User: How can a nanobody hold a small, strand-rich surface where greasy side chains lie among charged and polar groups that are costly to pull out of water? The target is the S1 motif domain of polyribonucleotide nucleotidyltransferase from Coxiella burnetii.

Target: GKVYEGTVVKITDFGAFVQILPNTQGLVHISQIAQERVENVRDYLEEGQVIRVKVIEIDRQGRVRLSMK

Starting nanobody: EVQLLESGGGEVQPGGSLRLSCAASGFTISDYHLSWYRQAPGKQREWVSVILTTGFTNYAESVKGRFTISRDNAKNTLYLQMSSLRAEDTAVYYCVRIYEYVGLRGKRGRNYWGQGTLVTVKP

Modelled complex:
Amino acid sequence: GKVYEGTVVKITDFGAFVQILPNTQGLVHISQIAQERVENVRDYLEEGQVIRVKVIEIDRQGRVRLSMK
Amino acid sequence: EVQLLESGGGEVQPGGSLRLSCAASGFTISDYHLSWYRQAPGKQREWVSVILTTGFTNYAESVKGRFTISRDNAKNTLYLQMSSLRAEDTAVYYCVRIYEYVGLRGKRGRNYWGQGTLVTVKP
Repeated sequence: GKVYEGTVVKITDFGAFVQILPNTQGLVHISQIAQERVENVRDYLEEGQVIRVKVIEIDRQGRVRLSMK
Repeated sequence: EVQLLESGGGEVQPGGSLRLSCAASGFTISDYHLSWYRQAPGKQREWVSVILTTGFTNYAESVKGRFTISRDNAKNTLYLQMSSLRAEDTAVYYCVRIYEYVGLRGKRGRNYWGQGTLVTVKP
């Protein structure tokens, strides 16, 4: 999929919510942050960071799943 | 040389308003993502708002609806309009030019920080 420049708006234990379009947020799951195992999201990401992500899935509930890989 | 100079801080009553300015030199502000961060005494630095090169804006939840980030490309200046100020908004506010990390295809660099401007919301 298309690569977006997104803004990290919230960090959680299981990943980060990222705003990619004015009305669209998605989740970068902790497994999608780096090739290595990520134990702590805050070791890699912080709120306000601008990152490149791609959409890997939109689930049946319309939730957007993102990847940094 | 990249420089960012914040101004407009000061003391204000709860519920009041201030506009912060960040005069940029050494680069064109419309070519970069720009952010405001703040640091309250004894606390970790926290993100406040960002404006992307496209003009899209995002805000931390704690300031959404009260703060507005904007820029004036002709003056090469970034702004933060703050309203409905609260005691928890007391902090040094920093203007930041954001380096975008783009993996193997992007350039690596560093964020550039201004020296900050103090906002004090009186009890």

Expert: It needs to fit the greasy parts while giving buried polar groups new partners. All structures and binding outcomes here are computed predictions, not experimental measurements. Numbering is sequential along each chain, with no antibody scheme, and mutations are always in the binder.

User: The first step changes phenylalanine 56 to methionine in CDR2 and glutamate 100 to proline in CDR3. What happens?

Expert: The start has no reliable pose to supply contacts. The calculation favors the pair, which becomes the running best. Met56 rests against target Leu21 and Pro22, while Pro100 grazes target Glu5, Val50 and Arg52. Flexible methionine may suit that hydrophobic patch, but either mutation could be responsible.

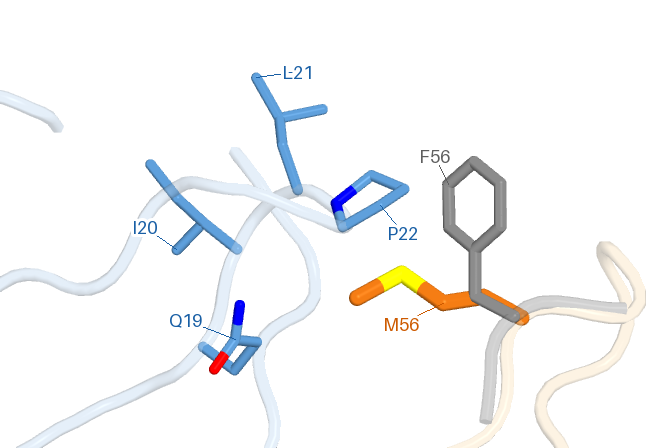
Phenylalanine 56 (gray) to methionine (orange), with target Gln19 through Pro22 (blue). Dashes in these pictures mark polar contacts in a single prediction; the discussion ignores those that don't recur across predictions.

User: What about histidine 33 to tryptophan in CDR1, with asparagine 58 to leucine in CDR2?

Expert: His33 hydrogen-bonds to target Glu5 and contacts target Val50; Asn58 hydrogen-bonds to target Thr7 and contacts target Gln19. This step is strongly disfavored. No dependable pose remains, perhaps because both polar pairings are disturbed.

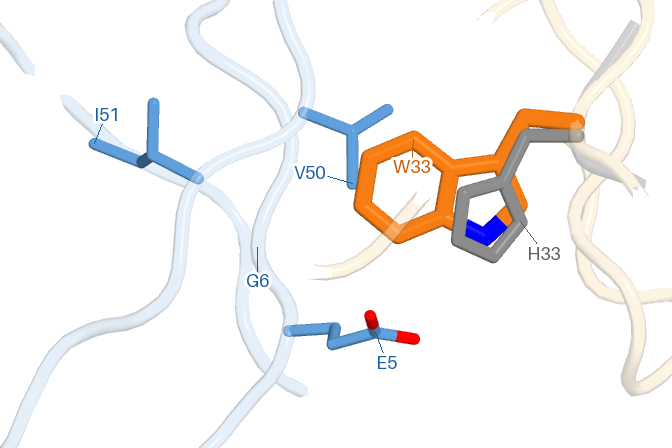
Histidine 33 to tryptophan, overlaid on the earlier pose, near target Glu5 and Val50.

User: And leucine 52 to isoleucine, methionine 56 to phenylalanine and arginine 105 to glutamine?

Expert: Leu52 in CDR2 meets target Val50, Met56 covers target Leu21 and Pro22, and Arg105 in CDR3 brushes target Gln35. The calculation disfavors the trio. Placement becomes uncertain, possibly because the reshaped CDR2 side chains fit less well.

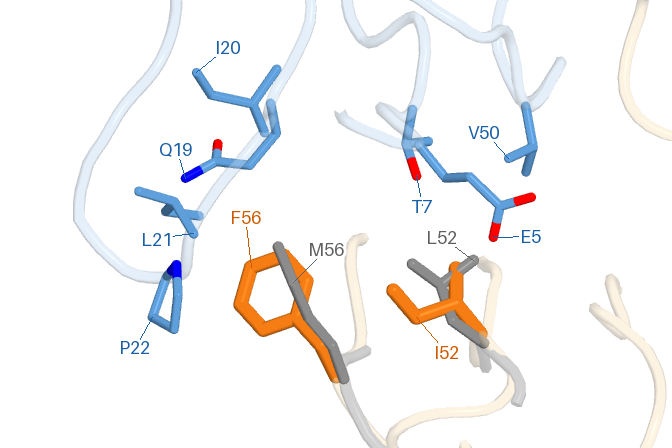
Methionine 56 to phenylalanine and leucine 52 to isoleucine, with target Leu21, Pro22 and Val50.

User: Methionine 56 to threonine, with proline 100 to lysine?

Expert: Met56 lies on its hydrophobic patch, and Pro100 only skims the target. These mutations are disfavored, with no trustworthy pose. Threonine may lack reach, and lysine may loosen the loop.

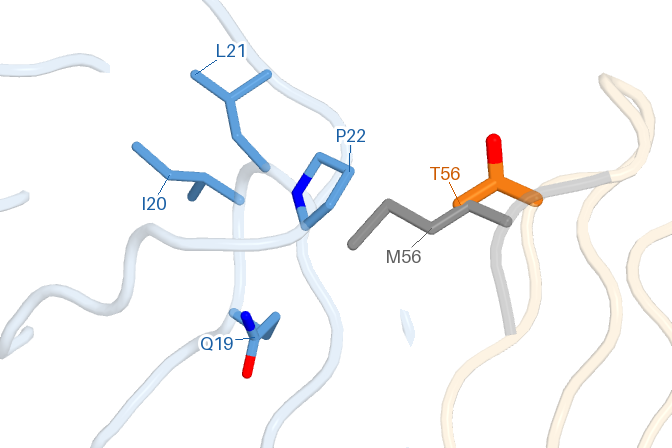
Methionine 56 to threonine, beside target Leu21 and Pro22.

User: How does valine 50 to tryptophan fare alone?

Expert: The binder's Val50, in CDR2, sits against target Thr7. Tryptophan is heavily disfavored by the calculation. The complex has no clear arrangement, suggesting too little room for the large ring.

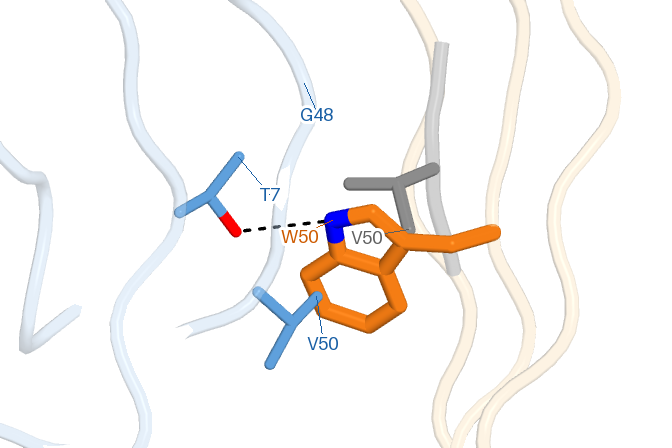
Binder valine 50 to tryptophan, with target Thr7, Gly48 and Val50.

User: Asparagine 58 to tyrosine, plus proline 100 to tryptophan?

Expert: Asn58 bonds to target Thr7, while Pro100 makes glancing contacts. The calculation disfavors this pair and gives no reliable pose. Losing the small amide or adding aromatic bulk could explain it.

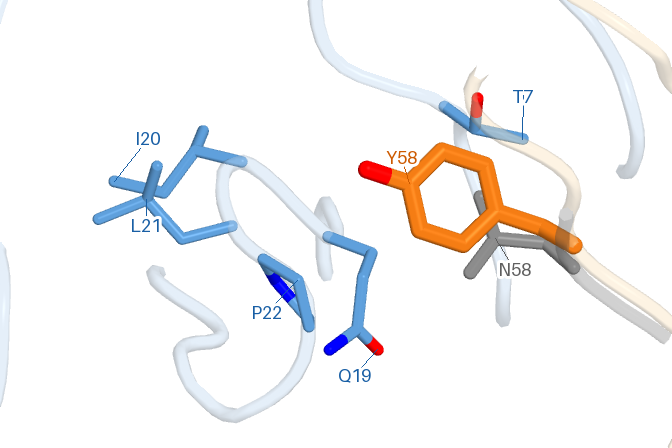
Asparagine 58 to tyrosine, near target Thr7 and Gln19.

User: What of serine 35 to tyrosine, leucine 52 to phenylalanine and leucine 104 to phenylalanine?

Expert: Ser35 in CDR1 grazes target Gly48, Leu52 contacts target Val50, and Leu104 in CDR3 lies against target Ala34, Tyr44 and Met68. The set is strongly disfavored. Its pose is unresolved, and the added rings plausibly cause crowding.

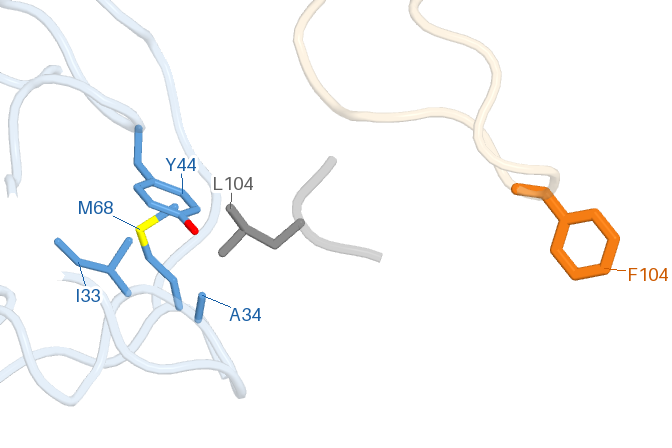
Leucine 104 to phenylalanine, overlaid on the earlier pose, with target Ala34, Tyr44 and Met68.

User: And tyrosine 101 to glutamine?

Expert: Tyr101 in CDR3 leans on target Arg52. The calculation is about indifferent, so the running best keeps tyrosine. Gln101 hydrogen-bonds to target Gln49 and pairs backbones with target Val50, while binder Leu104 gains contact with target Lys69. These gains may simply offset the lost ring packing.

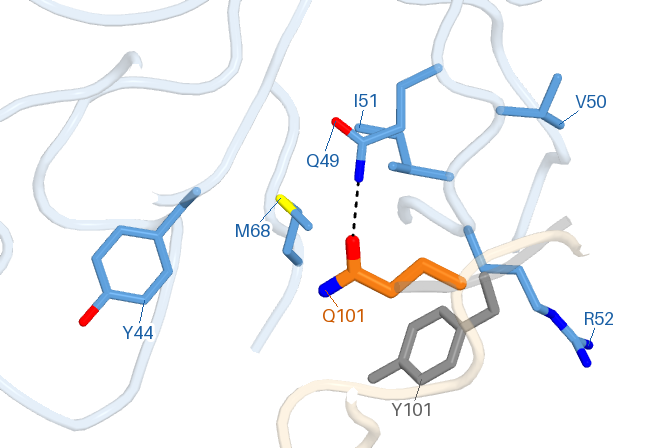
Tyrosine 101 to glutamine, with target Gln49, Val50 and Arg52.

User: Leucine 52 to serine, tyrosine 99 to alanine and proline 100 to leucine?

Expert: Leu52 presses on target Val50, which Tyr99 and Pro100 in CDR3 touch lightly. This combination is disfavored by a wide margin. No credible pose emerges, perhaps partly because serine removes hydrophobic cover.

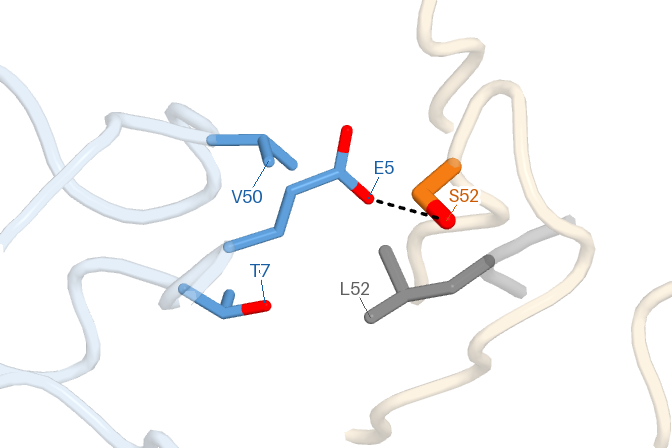
Leucine 52 to serine, near target Glu5, Thr7 and Val50.

User: What about leucine 34 to methionine, isoleucine 98 to glutamine and valine 102 to proline?

Expert: Leu34 in CDR1 has no steady target contact; in CDR3, Ile98 meets target Val50 and Val102 meets target Gln49. The calculation strongly favors the trio, making it the running best. Gln98 keeps the packing and hydrogen-bonds to the backbone of target Gly48 and Val50. Met34 makes no steady contact, and Pro102 skims target Val50 and Ile51. The new bonds are a likely reason, though this step does not isolate them.

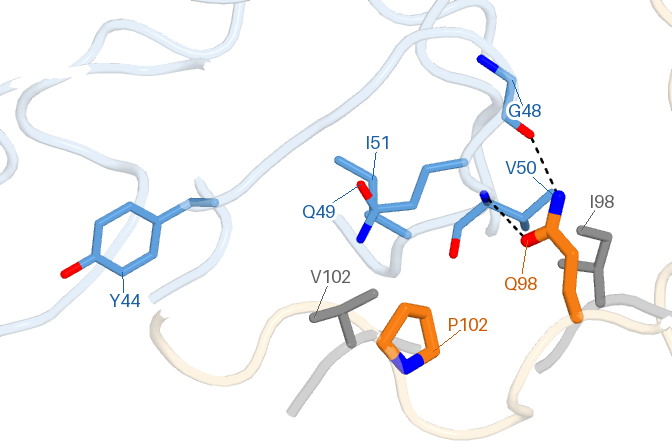
Isoleucine 98 to glutamine and valine 102 to proline, with target Gly48 through Ile51.

User: Histidine 33 to arginine, valine 50 to aspartate and arginine 105 to valine?

Expert: His33 bonds to target Glu5, binder Val50 contacts target Thr7, and Arg105 now brushes target Glu36 and Tyr44. These mutations are sharply disfavored, leaving no dependable pose. Burying aspartate may be costly, and arginine may be too long for histidine's place.

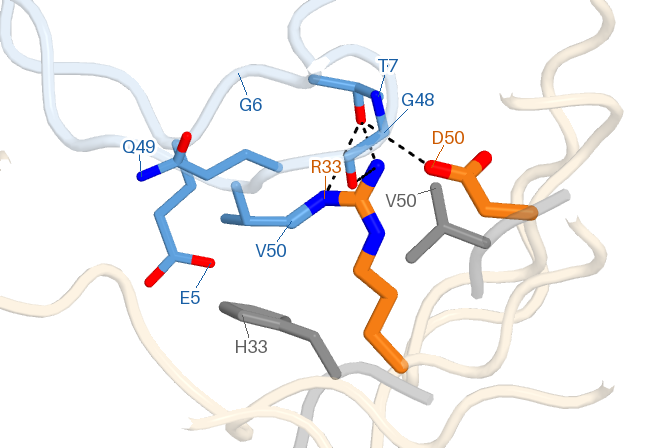
Histidine 33 to arginine and binder valine 50 to aspartate, near target Glu5 and Thr7.

User: And proline 102 to valine, the starting residue?

Expert: Pro102 only grazes target Val50 and Ile51. Valine is strongly favored and joins Met34 and Gln98 in the running best. Val102 nestles against target Ile51 and pairs backbones with target Arg52. Binder Gly103 also bonds to that arginine, and Leu104 gains packing with target Val3 and Arg52. Proline lacks a backbone NH, so valine probably permits strand-like pairing. The earlier trio apparently succeeds despite its proline.

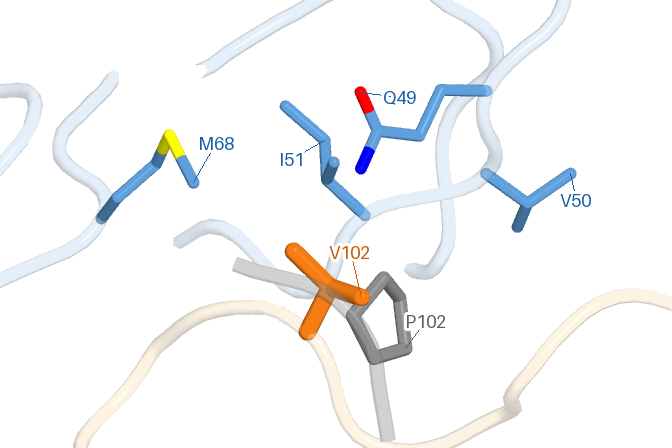
Proline 102 to valine, with target Gln49, Val50, Ile51 and Met68.

User: Asparagine 58 to leucine, with proline 100 to glutamate?

Expert: Asn58 bonds to target Thr7, and Pro100 skims target Glu5 and Arg52. The calculation heavily disfavors the pair. Leu58 still contacts target Thr7 and Gln19 but loses the hydrogen bond, and Glu100 has no steady partner. Binder Tyr99 and Tyr101 gain contacts, while binder Trp47, Val50 and Leu52 lose some. Without the bond, that face of the nanobody may be less well seated.

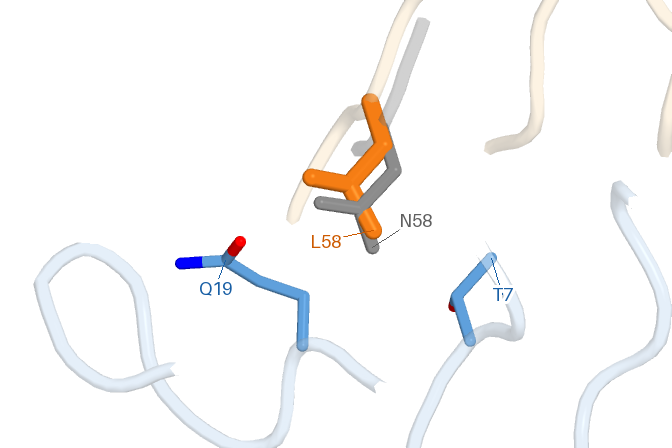
Asparagine 58 to leucine, beside target Thr7 and Gln19.

User: Glutamine 98 to serine, glycine 103 to lysine and asparagine 111 to aspartate, all in CDR3?

Expert: Gln98 bonds to the target backbone, Gly103 bonds to target Arg52, and Asn111 brushes target Glu46. This step is strongly disfavored. The pose shifts, none of the new residues holds a contact, and binder Val102 loses its backbone pairing. Serine may be too short, and lysine may distort the loop.

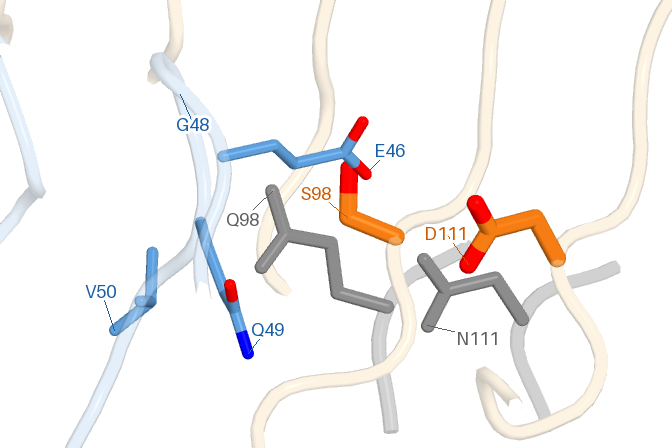
Glutamine 98 to serine and asparagine 111 to aspartate, with target Glu46, Gly48 and Val50.

User: How about valine 50 to serine, tyrosine 101 to tryptophan and glycine 106 to asparagine?

Expert: Binder Val50 meets target Thr7; Tyr101 rests on target Arg52, which Gly106 in CDR3 grazes. The calculation disfavors these by a large margin. Ser50 makes only faint contact, Asn106 nothing steady, and Trp101 moves onto target Gln49, Ile51 and Met68. Binder Gln98 loses a bond and Val102 its packing, so the larger ring may displace its neighbors.

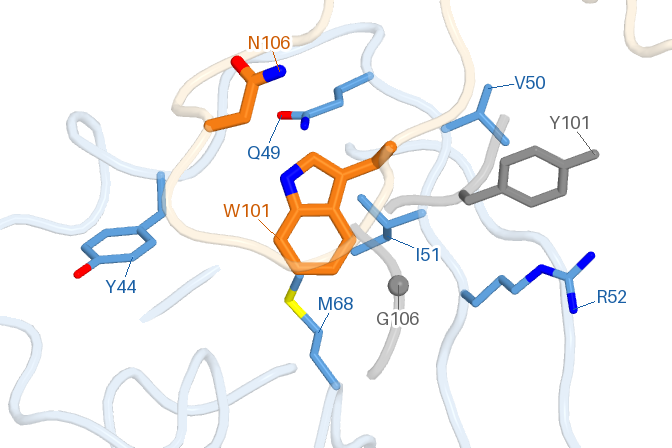
Tyrosine 101 to tryptophan and glycine 106 to asparagine, with target Gln49, Ile51, Arg52 and Met68.

User: Proline 100 to leucine, with glycine 103 to lysine?

Expert: Pro100 lightly touches target Glu5 and Arg52, and Gly103 makes its backbone bond to the latter. The pair is strongly disfavored. In a shifted pose, Leu100 meets target Glu5, Lys103 grazes target Ile33 and Met68, and Arg105 bonds to target Tyr44. Binder Tyr101 and Val102 lose their hold on target Arg52, suggesting that the loop no longer lines up with the strand.

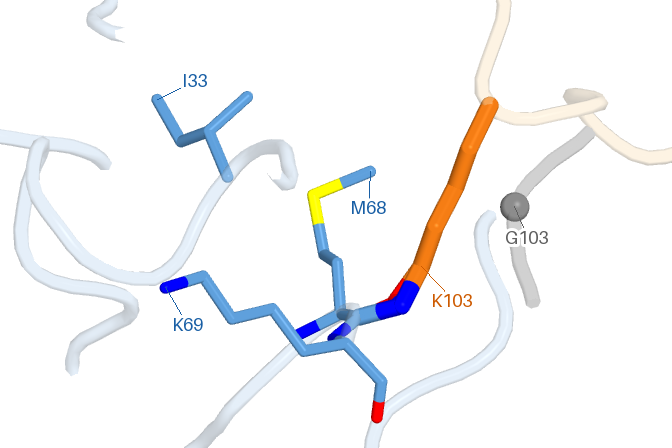
Glycine 103 to lysine, with the old binder overlaid on the new pose, near target Ile33, Met68 and Lys69.

User: Which design is best overall, and what does this target want?

Expert: The design from the proline 102 to valine step is best, strongly favored over the start and with a confidently predicted interface. It carries Met34, Met56, Gln98 and Pro100.

Final nanobody: EVQLLESGGGEVQPGGSLRLSCAASGFTISDYHMSWYRQAPGKQREWVSVILTTGMTNYAESVKGRFTISRDNAKNTLYLQMSSLRAEDTAVYYCVRQYPYVGLRGKRGRNYWGQGTLVTVKP

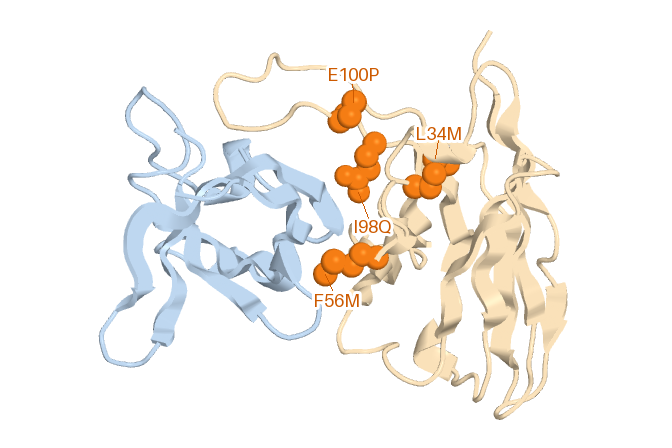
The final complex, with the target pale blue, the binder pale orange and side chains that differ from the start as orange spheres.

The predictions favor a CDR3 that engages the target's backbone: Gln98's amide reaching target Gly48 and Val50, Val102 and Gly103 bonding to target Arg52, and Leu104 pairing with target Met68 while packing among target Val3, Val53 and Lys54. Binder position 101 accepts tyrosine or glutamine in the background tested.

Elsewhere they favor moderately sized hydrophobic side chains, with binder Val50 on target Thr7, Leu52 on target Val50, and Met56 on target Leu21 and Pro22. Compact polar His33 and Asn58 supply hydrogen bonds to target Glu5 and Thr7. The framework aromatics Tyr37 and Trp47 cover the stretch from target Glu46 to Gly48.

They disfavor tryptophan at binder position 50 and proline at 102. On the less direct evidence of combined mutations, they also argue against replacing the binder's His33, Asn58 or Pro100, reshaping its Leu52, shortening its Gln98 or putting lysine at 103.